The target is a DUF7344 domain-containing protein from Natrialbaceae.

Target sequence: MSDATGELDTVLELCRVEHRRIVLAILLKDRRALTLNDLTKEIVRHNHRMSITDVPSETVSRIHLSVVHQHVPKLADAKVITYDRERQLVEPTDRLDGLESSLSTIIGLDSDLDILDTG

Starting antibody Fv, numbered sequentially along each chain: VH: QVQLQQSGAEVKKPGESLKISCKGSGYDFTKYWTGWVRQMPGKGLEWMGIIDPEKSDIRYSPSFQGQVTISADKSISTAYMQWSSLKASDTAMYYCARQPAVEDEDGTVLFPSDKTIWGQGTMVTVSS VL: DIQMTQSPSTLSASVGDRVTITCRASQSVSFLFAWYQQKPGKAPKLLIYQFGRLQSGVPSRFSGSESGTEFTLTISSLQPDDFATYYCQQLYSTPLTFGQGTKLEIK

The predicted pose of the binder on its target:
Amino acid sequence: MSDATGELDTVLELCRVEHRRIVLAILLKDRRALTLNDLTKEIVRHNHRMSITDVPSETVSRIHLSVVHQHVPKLADAKVITYDRERQLVEPTDRLDGLESSLSTIIGLDSDLDILDTG
Amino acid sequence: QVQLQQSGAEVKKPGESLKISCKGSGYDFTKYWTGWVRQMPGKGLEWMGIIDPEKSDIRYSPSFQGQVTISADKSISTAYMQWSSLKASDTAMYYCARQPAVEDEDGTVLFPSDKTIWGQGTMVTVSS
Amino acid sequence: DIQMTQSPSTLSASVGDRVTITCRASQSVSFLFAWYQQKPGKAPKLLIYQFGRLQSGVPSRFSGSESGTEFTLTISSLQPDDFATYYCQQLYSTPLTFGQGTKLEIK
């Protein structure tokens, strides 16, 4: 078994869920520490196309809950981010950089992701 | 009209029991959590606990755990707070509040505020 | 438990003043906070919530902001109706703790 096979399985698992693809896209784009609020705002912007204060409070809260309890843990377990729980701060790792080509290829297959739009 | 109506003021002696009520109207009671807040005379607001009447999920502040009982009767859209033995230090205004909630499969709950409504308060006086 | 530390405890101001009240959480509460106004003998009234949203019917002179674990309530031009006690609350995890309150008094 080569490292490339394990890498592919990781990339496919991380990209399985739309909101997680949005999180990966913004991390690859910005390459800096982001707060959980930043991640939530980007998912809301992508899916609702309006200011976060114009989206129903319950909807924003549900998206935030999935970021905190599903997406960040999955990304941290794959070691593509580190997560400071006290500051609610997510930081990309060197492993995320190493997976960029594969992640960008898969994320790019989703024509609905306008985070990566250059238009 | 969405509102919470609380039971009337109470004057009690130490050691007596008491059950106060908070009736929700104008909304589906089972779709919101109902919380309780104490305000002692001249003091700030203290969060006591909250109930999801649909699942009977009750969360207490550690300061009030074992001190009071929170319950609900969803058939009459009413939440309750109950003391088995009142103390003079229980003298306070007690508010109920409707609280929207978002819950995941793991039981983690977040509380957005956009639909929070307060009851008018129940004054409880406990004196010899 | 998340502690909410509110300051100042008392603030004296005149009509027309700009006032700022600060609340600091002991850890991040994300965007899940609220500001309340309370007048004597009345239930608290929601002013500001989630990301600084203004509750319907609240005058636009009220605004809220957040930076890290600090939350501010600002009244841009104080009116006579604004003399009251103000509370912050975190809504991120139970117990849903309040700040200690700020009494805003006429100077």

Every structure and effect described here comes from comparing computer predictions, and none has been measured.

The first mutant combines light-chain F to L at position 31, in CDR-L1, with Y to T at position 49, in the framework. It is predicted to bind more weakly than its parent, the starting design. Neither can be placed reliably on the target, so contacts offer no explanation.

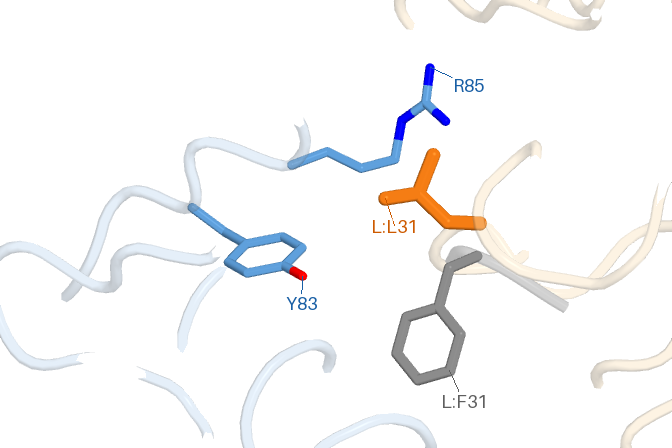
Light-chain F to L at position 31 near target Y83 and R85, with the old binder laid onto the new pose; old side chains are gray, new ones orange and target residues blue. Each close-up shows one of several predicted models, with close polar atoms joined by dashes; the text goes by what most predictions agree on, which may be fewer bonds.

With heavy-chain T to V at position 108, in CDR-H3, predicted affinity rises. The complex now has a credible arrangement, with V108 grazing target L65 and H69. Trading a hydroxyl for a methyl may suit this partly nonpolar helical surface, though so light a contact is an incomplete explanation. This mutant becomes the parent.

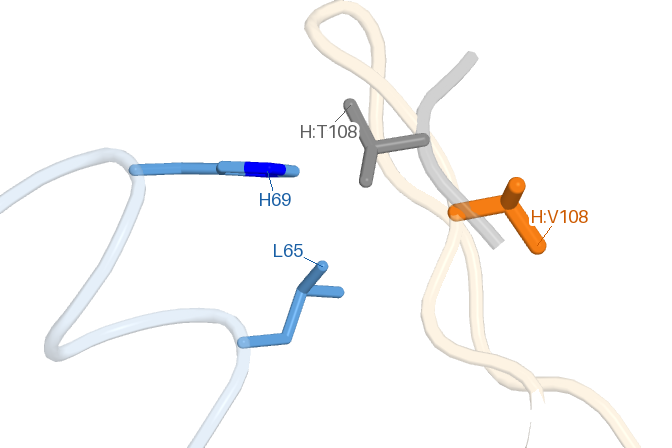
Heavy-chain T to V at position 108, with target L65 and H69.

Light-chain R to H at position 53, in CDR-L2, is predicted to bind more weakly. The parent's R53 lies against target T53 and hydrogen-bonds to the backbone of T53 and V55. Histidine has less reach, but the mutant's placement is too uncertain to show which bonds survive.

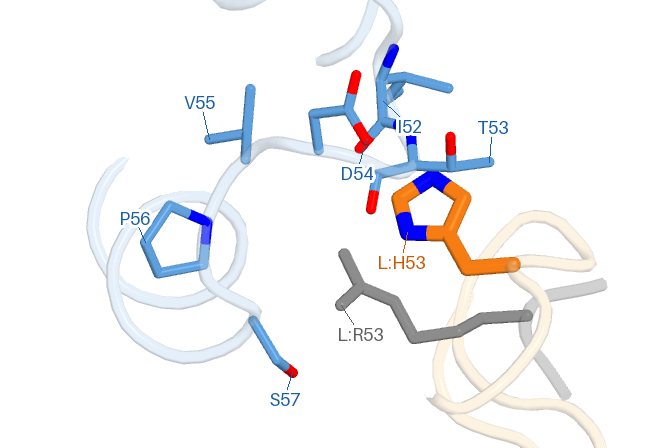
Light-chain R to H at position 53, with target I52 through S57.

Predicted affinity falls with heavy-chain D to P at position 104. D104 rests on target L65, whereas the mutant has no dependable docking. Proline removes a charge and constrains the backbone, either of which could unsettle CDR-H3.

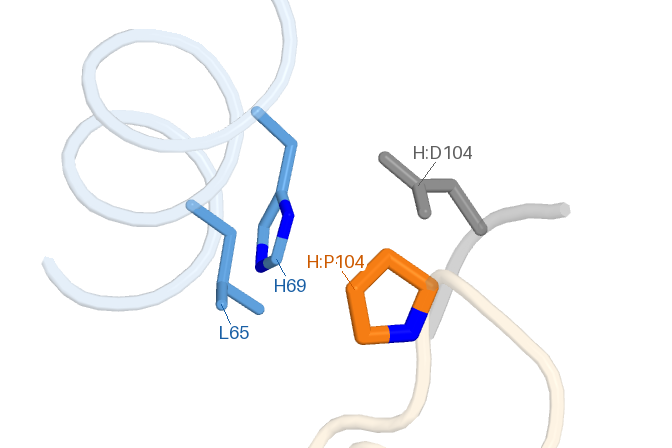
Heavy-chain D to P at position 104, with target L65 and H69.

Pairing heavy-chain D to Y at position 106 with light-chain F to I at position 51 lowers predicted affinity. In the parent, D106 meets target H69, and F51 lies against target N37, K41 and I52. The mutant's position is unresolved, and either substitution could be responsible.

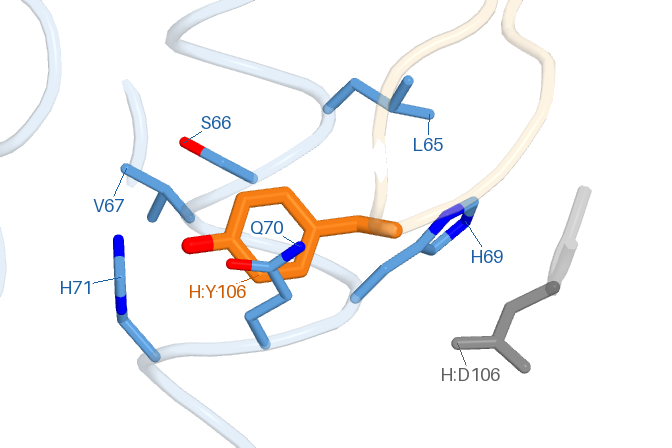
Heavy-chain D to Y at position 106 near target L65, H69 and Q70, with the mutant laid onto the parent's pose.

Heavy-chain V to M at position 109 is predicted to bind far more weakly. V109 sits against target H64 and L65, and with methionine the model no longer settles on a binding mode. The site may need a short side chain.

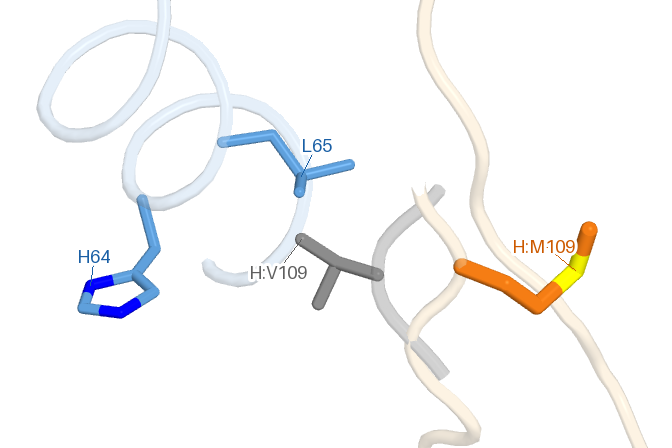
Heavy-chain V to M at position 109, with target H64 and L65.

The next mutant carries light-chain S to H at position 28 and F to D at position 51, and its predicted affinity falls. S28 hydrogen-bonds to target Q88 and the backbone of E86, and also lies against R87. Histidine could crowd that site, while aspartate replaces the ring covering target N37, K41 and I52 with a small charged group. The docking is unreliable, and the two effects cannot be separated.

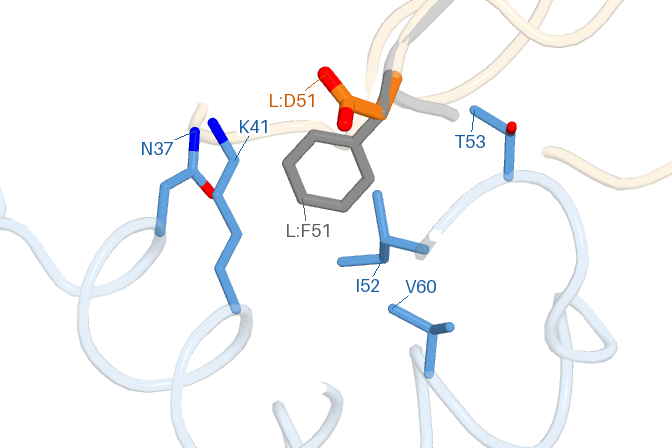
Light-chain F to D at position 51 near target N37, K41 and I52, with the mutant laid onto the parent's pose.

Heavy-chain V to L at position 109 is predicted to bind more weakly, though the drop is smaller than with methionine. Valine's fit against target H64 and L65 again gives way to an uncertain arrangement. Both replacements are hydrophobic but longer, which suggests that compact shape matters here.

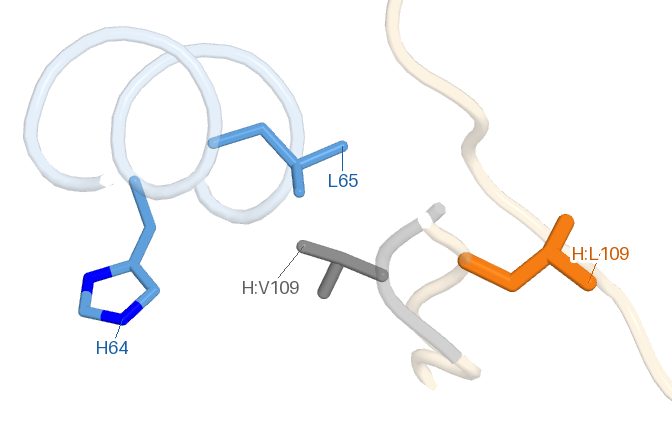
Heavy-chain V to L at position 109, with target H64 and L65.

Heavy-chain D to S at position 104 together with light-chain R to M at position 53 makes predicted affinity fall sharply. Serine offers target L65 less surface, and methionine's side chain cannot donate arginine's hydrogen bonds to the T53 and V55 backbone. Either could contribute, and the mutant yields no trustworthy geometry.

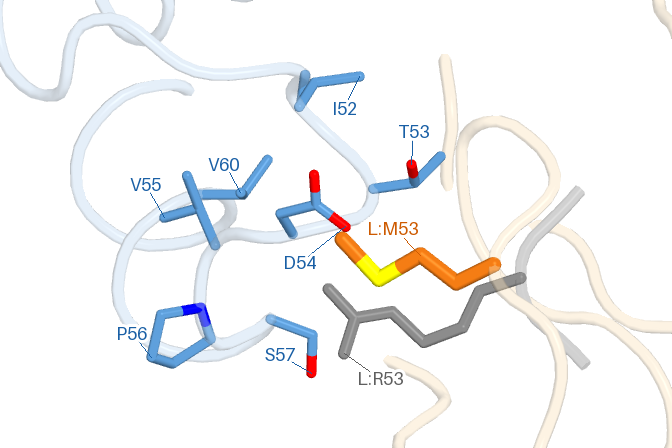
Light-chain R to M at position 53, with target T53, V55 and neighbouring residues.

Heavy-chain G to Y at position 107 is predicted to bind more tightly. Glycine only brushes target L65 and H69, whereas tyrosine settles against H69, and heavy-chain D106 gives up its own contact there. An aromatic ring is plausibly a better partner for that imidazole. This mutant is the new parent.

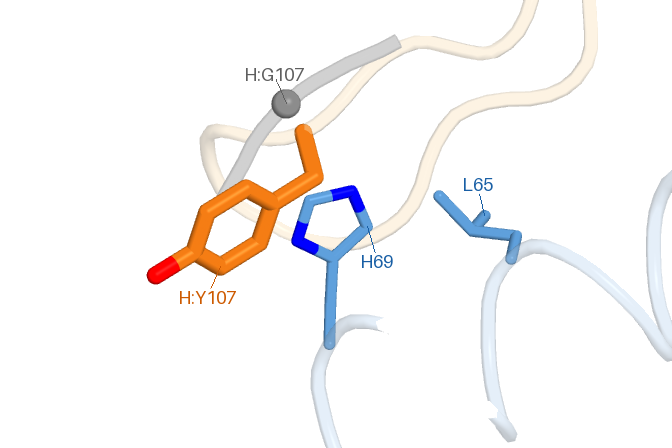
Heavy-chain G to Y at position 107, with target L65 and H69.

When heavy-chain D to K at position 104 joins light-chain S to D at position 28, predicted affinity falls steeply. In this parent, D104 touches target L65 and hydrogen-bonds to Q70, while S28 hydrogen-bonds to Q88. The mutant reverses one charge and adds another near acidic target E86, but it cannot be positioned with confidence, and neither substitution can be singled out.

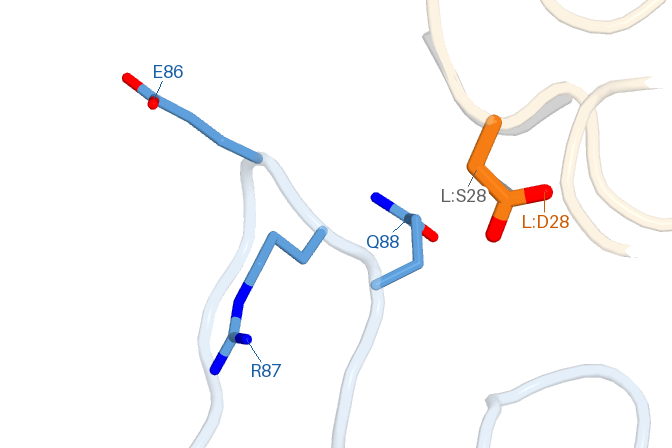
Light-chain S to D at position 28, with target E86, R87 and Q88.

Light-chain R to H at position 53, now on the parent carrying Y107, leaves predicted affinity about unchanged. H53 keeps the contact and backbone bond with target T53 but loses the bond to V55. Light-chain Q50 gains bonds to the I52 and V55 backbone and the S57 side chain, releasing S61 and the S57 backbone. That rearrangement may compensate, and the cost of histidine seems to depend on the background. The parent keeps R53.

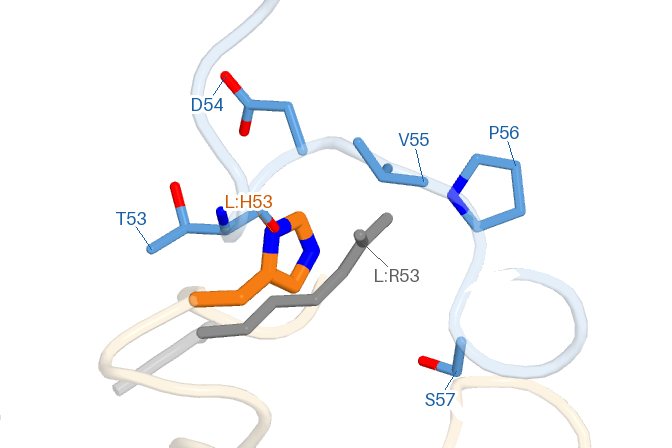
Light-chain R to H at position 53, with target T53 through S57.

Heavy-chain Y to H at position 107 with light-chain Q to L at position 27 raises predicted affinity. H107 keeps a ring against target H69, and L27 lies against target E86, which glutamine only skimmed, perhaps using the nonpolar stem of the glutamate. Light-chain Q50 also trades its bond to S61 for bonds to the I52 and V55 backbone. Neither substitution can take sole credit, and both pass into the new parent.

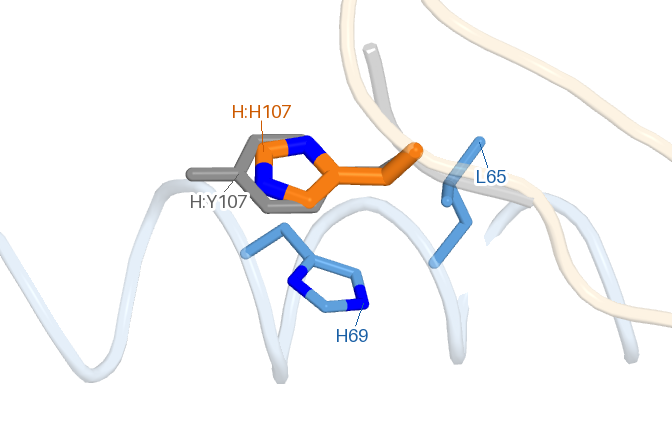
Heavy-chain Y to H at position 107, with target L65 and H69.

Light-chain L to H at position 32 is predicted to bind much more weakly. L32 just reaches target S61 and H64, while H32 makes fuller contact with H64. Light-chain Q50 swaps its I52 and V55 backbone bonds for one to S61, F51 picks up V60, and R53 gains a bond to the I52 backbone. These mixed changes do not readily explain so large a loss, though a polar ring may be costly to bury here.

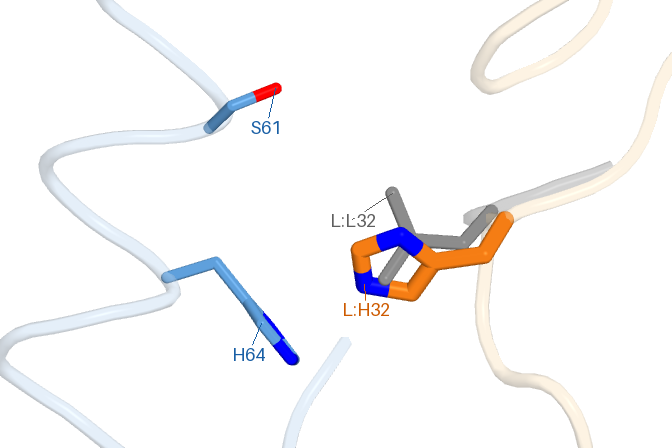
Light-chain L to H at position 32, with target S61 and H64.

The best design therefore carries heavy-chain V108 and H107 and light-chain L27. It is predicted to bind far more tightly than the starting design, with moderate confidence in the modelled interface.

Final sequence: VH: QVQLQQSGAEVKKPGESLKISCKGSGYDFTKYWTGWVRQMPGKGLEWMGIIDPEKSDIRYSPSFQGQVTISADKSISTAYMQWSSLKASDTAMYYCARQPAVEDEDHVVLFPSDKTIWGQGTMVTVSS VL: DIQMTQSPSTLSASVGDRVTITCRASLSVSFLFAWYQQKPGKAPKLLIYQFGRLQSGVPSRFSGSESGTEFTLTISSLQPDDFATYYCQQLYSTPLTFGQGTKLEIK

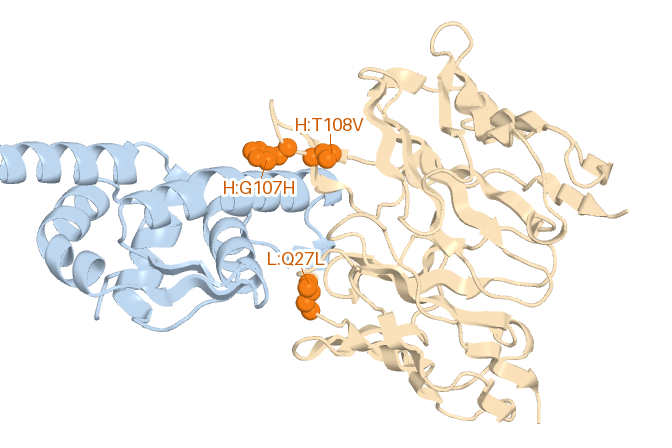
The final complex, with the target pale blue, the binder pale orange and side chains that differ from the start as orange spheres.

The predictions favor a CDR-H3 that covers the target helix from S57 to H69 with nonpolar and ring side chains. Heavy-chain V102 and F111 cover E58 and S61, although neither was varied. Position 109 prefers compact valine against H64 and L65, position 108 prefers valine to threonine, and position 107 benefits from a ring against H69. Aspartate is the safest choice seen at 104.

On the light chain, the predictions favor keeping hydrogen-bonding side chains at Q50 and R53 for the target backbone between I52 and S57. Aromatic F51 lies against target N37, K41 and I52, and F31 against V60 and H64. Near target E86 and Q88, they favor leucine at 27 and a small serine at 28, although 27, 28, 31 and 51 changed only in paired substitutions. The clearest things to avoid are longer side chains at heavy-chain 109, proline at heavy-chain 104 and histidine at light-chain 32.